The target is bacterioferritin, with the sequence: MKGNREVINQLNQVLYHHLTAINQYFLHSRMFNDWGIEQLGSAEYKESIRQMKHADKVIERILFLEGLPNLQHLGKLYIGQHTEEVLNCDIRKVKENIEAIKQAVELAEAQQDYVTRDLVQEILEKEEEYWDWLDTQLDLVENVGIENYIQSQI

The starting minibinder is: DDDDDDDEEEIEEEEEEEDDGGSSGRDIFTKNILKEIADFLLKAIEELEEDDDDDDDDDDEEELRILKIFYNIYKQLIENYDEKIEEEEQ

Predicted complex (target, then binder):
Amino acid sequence: MKGNREVINQLNQVLYHHLTAINQYFLHSRMFNDWGIEQLGSAEYKESIRQMKHADKVIERILFLEGLPNLQHLGKLYIGQHTEEVLNCDIRKVKENIEAIKQAVELAEAQQDYVTRDLVQEILEKEEEYWDWLDTQLDLVENVGIENYIQSQI
Amino acid sequence: DDDDDDDEEEIEEEEEEEDDGGSSGRDIFTKNILKEIADFLLKAIEELEEDDDDDDDDDDEEELRILKIFYNIYKQLIENYDEKIEEEEQ
Repeated sequence: MKGNREVINQLNQVLYHHLTAINQYFLHSRMFNDWGIEQLGSAEYKESIRQMKHADKVIERILFLEGLPNLQHLGKLYIGQHTEEVLNCDIRKVKENIEAIKQAVELAEAQQDYVTRDLVQEILEKEEEYWDWLDTQLDLVENVGIENYIQSQI
Repeated sequence: DDDDDDDEEEIEEEEEEEDDGGSSGRDIFTKNILKEIADFLLKAIEELEEDDDDDDDDDDEEELRILKIFYNIYKQLIENYDEKIEEEEQ
């Protein structure tokens, strides 16, 4: 099916941000594991996989619309040097993802592409859940202190 | 989830990259990251296939499919950077 060009272009922006997030969360997973903070390492890995699942659905939609998925560009990675900075870097990345996804929701609605709109709305909900989870982790750091928080995540 | 959007944007000053050797250096750094991710994906694929000879767990099957798709994507990305780096070295 031939899709709207602007919708396809915005889906490629969503894809670009997801591919960037995959790399960032993967590197953070390896860093947490190297630091011995295995629960956070597992959480970062699972989020990287979830980003892959979202990117796969976006790729499928672009192909269905007879567009070309752009998989050749990587964005800037926000790499933290310690636990709290990692969490803040991930909040920054998820906010960027959410902004791109919101633009896709708006554009798909305006073009009456309701299937794309529903797809990116579902992804938006999952990104907001991740942002909320990150905020909860930072609240825990504040409430119990960074050393106690890290010990709980080993 | 309501239609109210509480948009709080914080702009943090990004730290300039310390290990930036121009275009060729960035391409080598990026390729190394992609290789590490590809190696990790391959190990995860092998572990799921070894553990799941006759198991039909839907979560494991979906994860395996996604990992294989992205392993191929990362392999292609690595090859593209190899060609780009070779062109710059000639």

Every structure and effect described here comes from computational prediction, and none has been confirmed by experiment.

What does Asp1→Glu + Phe70→Tyr do to the binder? Asp1 lies in a loop with no stable target contact, while Phe70, on the binder's second helix, rests against the target's Ile22, Met52 and Ala55. The predicted effect is negative, so the starting design remains the parent sequence, on which the next round builds. The mutant cannot be placed on the target with confidence. A hydroxyl may be unwelcome in that nonpolar patch, though the two mutations are not tested separately.

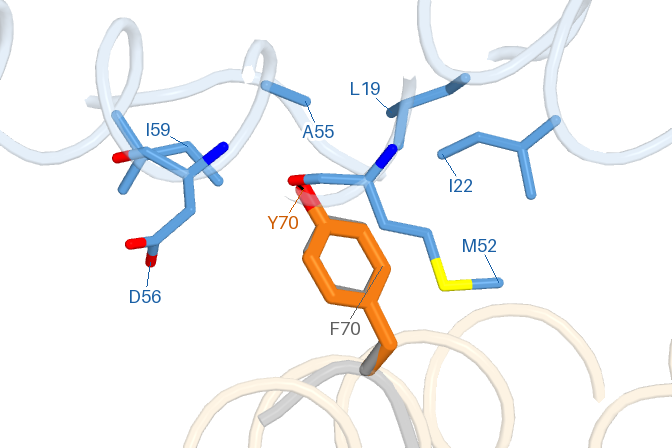
Phe70→Tyr is shown with the old side chain gray, the new one orange, and target residues Leu19, Ile22, Met52, Ala55, Asp56 and Ile59 blue. The close-ups each come from a single predicted structure, whose polar contacts are dashed; the text follows the consensus of the predictions, so the two can differ.

How does Asp6→Glu fare, at a binder loop position with no lasting target contact? The predicted effect is neutral, and the parent sequence stays. The binder shifts its position, but the longer acidic side chain still finds no steady partner.

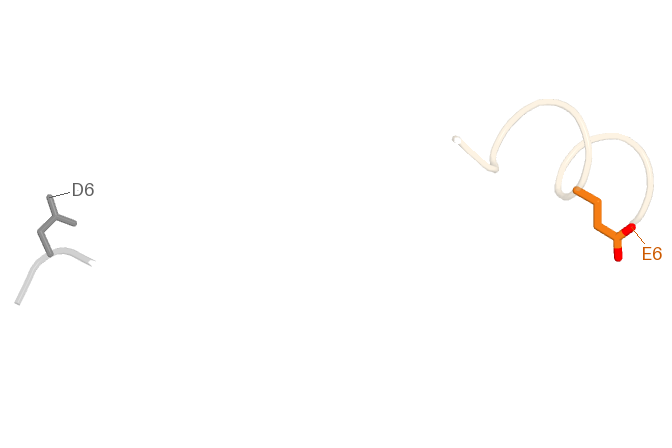
Asp6→Glu is shown with the old binder overlaid on the new pose and no target residue near enough to draw.

What about Ile69→Asn, where the binder's second helix just grazes the target's Asp56? The modelled interface holds level, and the mutation is dropped. Asn69 also only grazes Asp56, while the pose moves and binder Phe70 reaches target Leu19. The isoleucine probably contributes little.

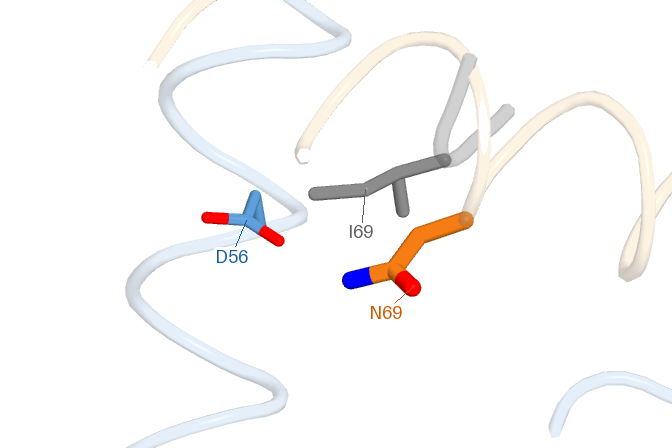
Ile69→Asn is shown beside target Asp56.

Does Glu8→Thr + Glu14→Ile make a difference? Both sit in a binder loop, where Glu8 has no regular partner and Glu14 leans on the target's Lys76. The predicted effect is neutral, and neither is kept. Neither new residue stays in touch with the target, suggesting that this Lys76 contact is dispensable.

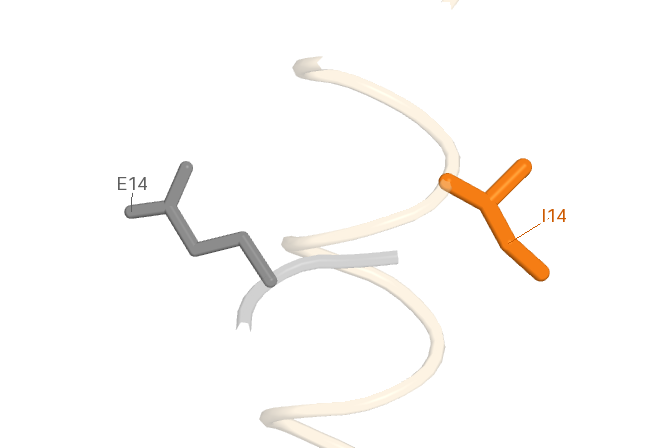
Glu14→Ile is shown with the old binder superimposed on the new pose and no target residue in drawing range.

What follows from Glu63→Leu, which replaces a second-helix residue that hydrogen-bonds to the target's Tyr45? The modelled interface is about as good as before, so Glu63 stays. In a shifted pose, the leucine lies against target Ile49, perhaps trading a polar contact for a nonpolar one of similar worth.

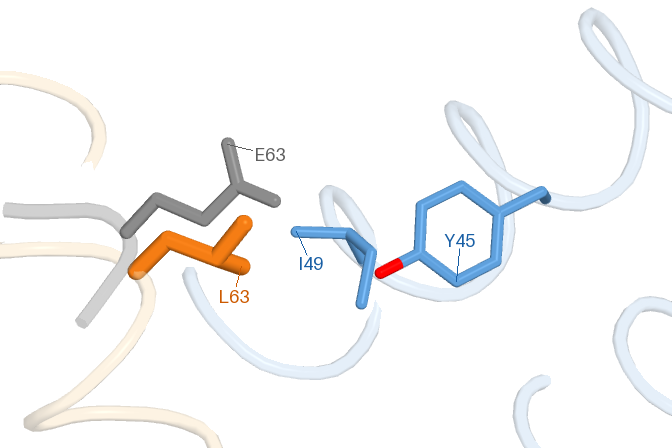
Glu63→Leu is shown with target Tyr45 and Ile49.

How does the binder respond to Ile37→Met + Ile66→Tyr? Ile37, on its first helix, meets the target's Asn23 and Phe26, and Ile66, on its second, meets the target's Met52, Lys53 and Asp56. The predicted effect is neutral, and the pair is set aside. Both replacements keep the same partners. Binder Thr30, Glu63 and Leu77 gain contacts with target Leu74, Ile49 and Leu71, respectively, while binder Glu36 loses its salt bridge to target Arg30. These changes may cancel, or each may matter little.

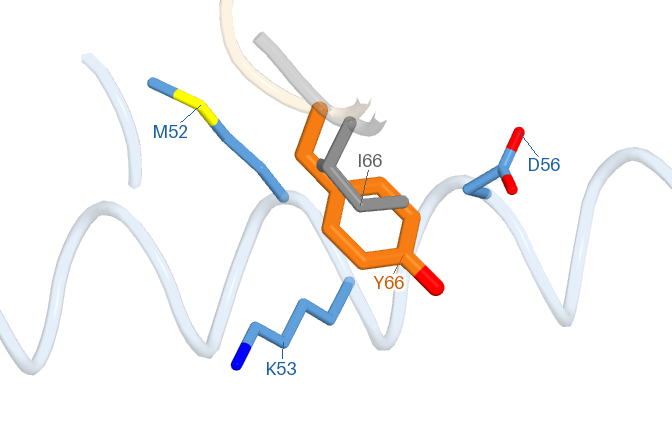
Ile66→Tyr is shown with target Met52, Lys53 and Asp56.

What happens with Ile69→Tyr, given the isoleucine's faint contact with target Asp56? The modelled interface neither improves nor deteriorates appreciably, and the parent sequence stands. The ring extends to target Asp56, Ile59 and Leu71 but only brushes them, probably burying too little surface to count.

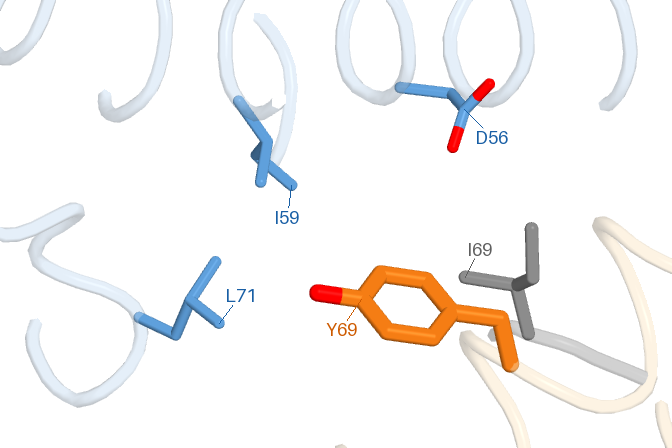
Ile69→Tyr is shown with target Asp56, Ile59 and Leu71.

Where does Ile66→Leu + Phe70→Gly lead? On the second helix, Ile66 covers the target's Met52, Lys53 and Asp56, and Phe70 covers its Ile22, Met52 and Ala55. The modelled interface deteriorates, and both mutations are discarded. No reliable pose emerges. Glycine removes the ring and tends to destabilize helices, a plausible cause, although the leucine may share responsibility.

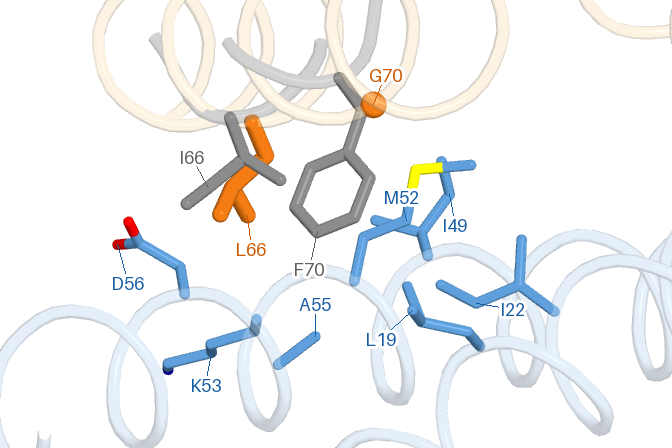
Ile66→Leu + Phe70→Gly is shown with target Leu19, Ile22, Ile49, Met52, Lys53, Ala55 and Asp56.

What does Glu36→Trp bring, at a first-helix position that forms a salt bridge with the target's Arg30? The predicted effect is neutral, so it is not adopted. Tryptophan lies against target Leu27 and Arg30. Elsewhere, binder Leu77 meets target Leu19, and binder Glu62 approaches the similarly charged target Asp56. The added packing may simply offset that repulsion and the lost bridge.

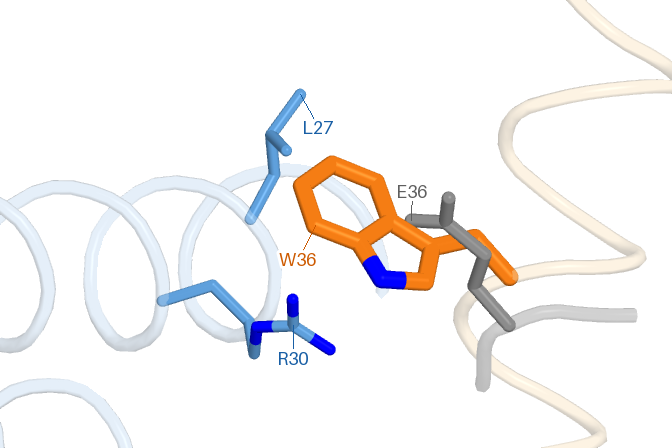
Glu36→Trp is shown with target Leu27 and Arg30.

And how does Glu36→Leu fare, replacing the same salt-bridge partner of target Arg30? The modelled interface improves, and Leu36 enters the parent sequence. It only skims target Leu27 and Arg30, so contacts alone do not explain the gain. Possibly a helix-friendly nonpolar side chain, less bulky than tryptophan, suits this partly hydrophobic spot better than a charge.

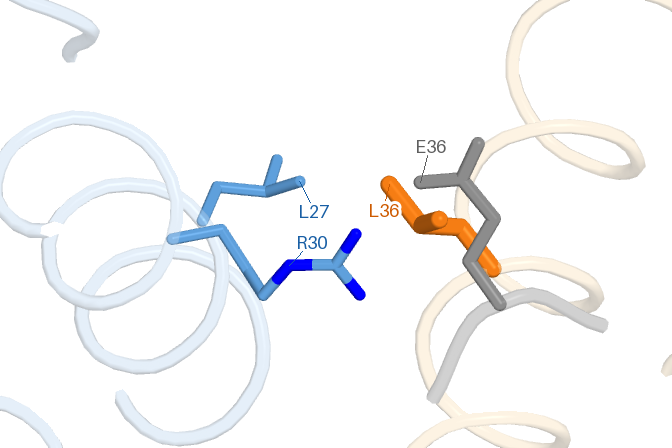
Glu36→Leu is shown with target Leu27 and Arg30.

Does Ile11→Ala matter, at a binder loop residue with no consistent target contact? The predicted effect is neutral, and Ile11 is retained. Alanine likewise stays unengaged. Binder Glu63 settles against target Tyr45 and binder Asn80 loses a hydrogen bond to target Gln72, with no evident net consequence.

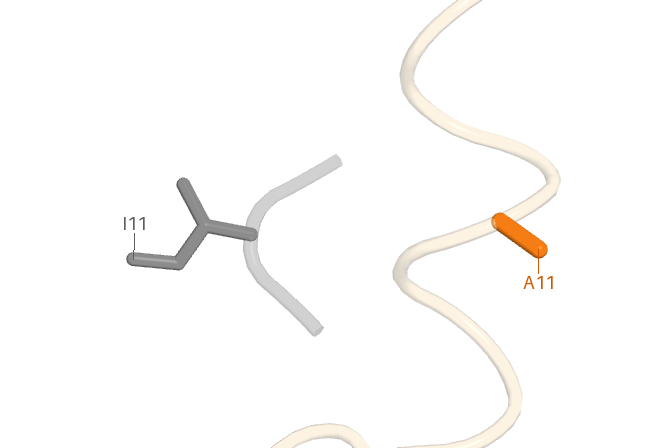
Ile11→Ala is shown with the old binder overlaid on the new pose and no target residue close enough to appear.

What comes of Leu67→Phe, where the second-helix leucine makes only glancing contact with the target's Ile49? The predicted effect is strongly positive, and this becomes the parent sequence. Phe67 presses against target Ile49 and Met52. The pose adjusts, bringing binder Ile33 onto target Asn23 and binder Phe70 onto target Asp56, although binder Glu62 also nears that acidic residue. The larger ring probably fills hydrophobic space that leucine could hardly reach.

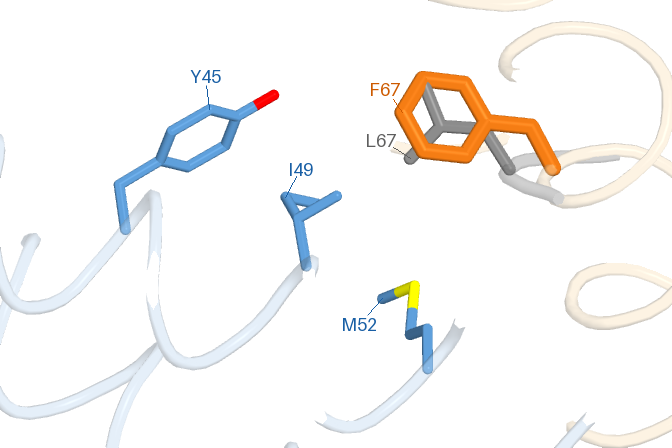
Leu67→Phe is shown with target Tyr45, Ile49 and Met52.

How does Tyr81→His play out, farther along the second helix, where the tyrosine lightly touches the target's Leu74? The modelled interface deteriorates, so Tyr81 stays. Histidine holds no steady target contact, though binder Phe29 gains one with target Leu27. So light a lost contact hardly explains the result; tyrosine may also support the binder's own fold.

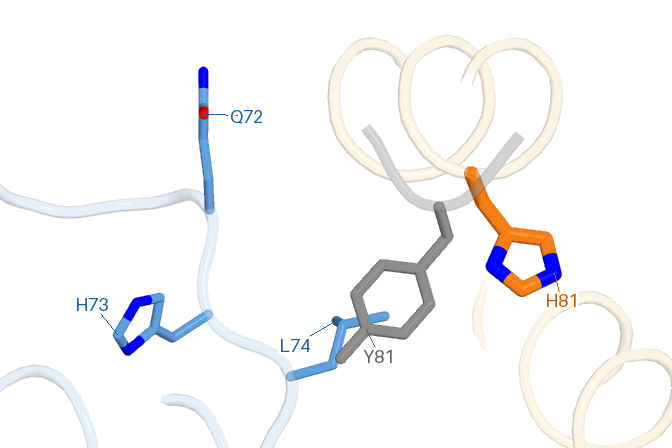
Tyr81→His is shown with target Gln72, His73 and Leu74.

What does the charge reversal Glu17→Lys do at a binder loop position lacking a stable target partner? The predicted effect is neutral, leaving the parent sequence as it is. Lysine finds no partner either. Binder Glu62 is no longer close to target Asp56, but that brings no visible benefit.

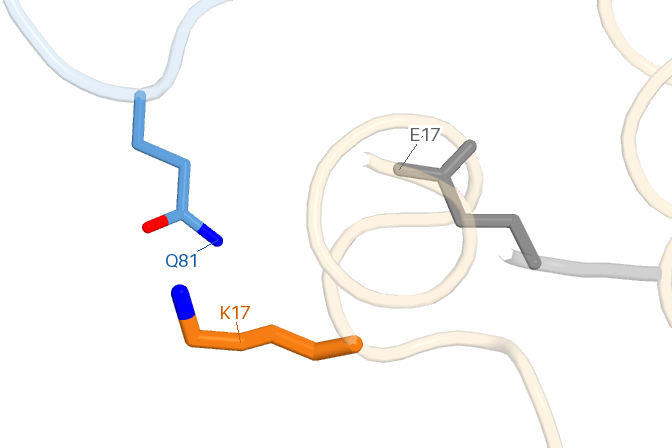
Glu17→Lys is shown near target Gln81, with the old binder superimposed on the new pose.

What about Ile33→Tyr, where the binder's first helix sits against the target's Asn23 and Leu27? The modelled interface deteriorates sharply, and the mutation is rejected. Tyrosine keeps both contacts and even hydrogen-bonds to the backbone of Asn23. However, the pose changes: binder Ile28 meets target Leu77, binder Phe29 meets target Asn23 and Leu74, and binder Phe70 leaves target Asp56. The ring may be too bulky for the earlier fit, at a cost the new contacts cannot repay.

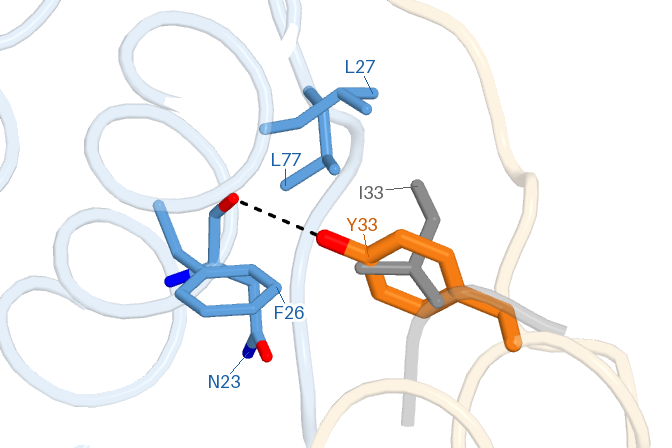
Ile33→Tyr is shown with target Asn23, Phe26, Leu27 and Leu77.

How does a round with Ile33→Val + Ile69→Lys turn out? Binder Ile33 rests on target Asn23 and Leu27, while binder Ile69 scarcely reaches target Asp56. The predicted effect is positive, and both mutations are kept. Val33 contacts target Asn23, Leu27 and Leu77, Lys69 forms salt bridges with target Asp56 and Glu60, and binder Phe29 picks up target Leu27. Valine may fit where tyrosine seemed too large, and lysine offers a complementary charge that asparagine and tyrosine lacked at position 69. Neither mutation can be credited alone.

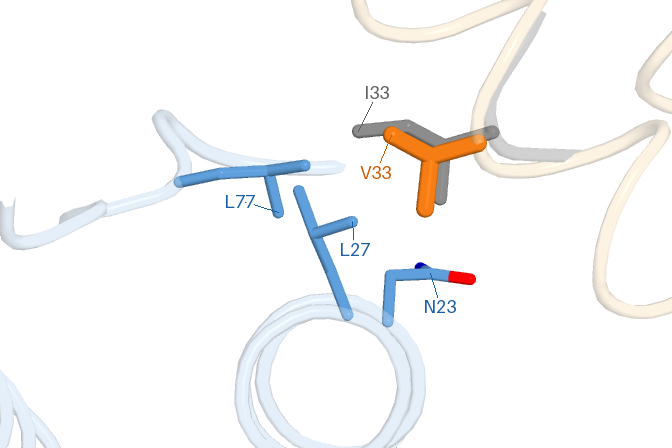
Ile33→Val is shown with target Asn23, Leu27 and Leu77.

The best design carries Ile33→Val + Glu36→Leu + Leu67→Phe + Ile69→Lys, and its confidently modelled interface is greatly improved over the start. Its sequence is: DDDDDDDEEEIEEEEEEEDDGGSSGRDIFTKNVLKLIADFLLKAIEELEEDDDDDDDDDDEEELRIFKKFYNIYKQLIENYDEKIEEEEQ

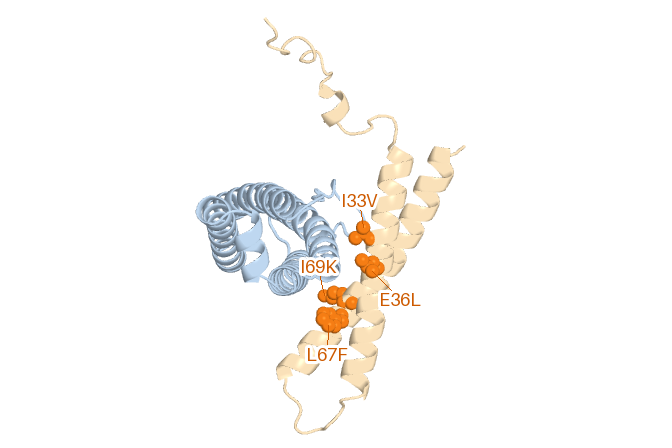
The whole final complex is shown with the target pale blue, the binder pale orange and the side chains that differ from the start as orange spheres.

For this target, the predictions favor two binder helices presenting a mostly hydrophobic face. On the second helix, they favor phenylalanine at 67, the largest single gain, against target Ile49 and Met52. Beside it, binder Ile66 and Phe70 share target Met52, with Phe70 also covering target Ile22 and Ala55. On the first helix, they favor modest aliphatic side chains at 33 and 36, which join binder Ile37 and Phe40 over target Asn23, Phe26, Leu27 and Arg30. Polar contacts complete the modelled site: a positive charge at binder position 69 faces target Asp56 and Glu60, binder Arg65 also pairs with Asp56, and binder Tyr74 hydrogen-bonds to target Asn23.

The predictions argue against tyrosine at binder position 33, histidine at 81 and probably replacing Phe70, though that is only tested alongside other mutations. They give little reward for changing loop residues that miss the target, or for adding bulk that merely brushes it.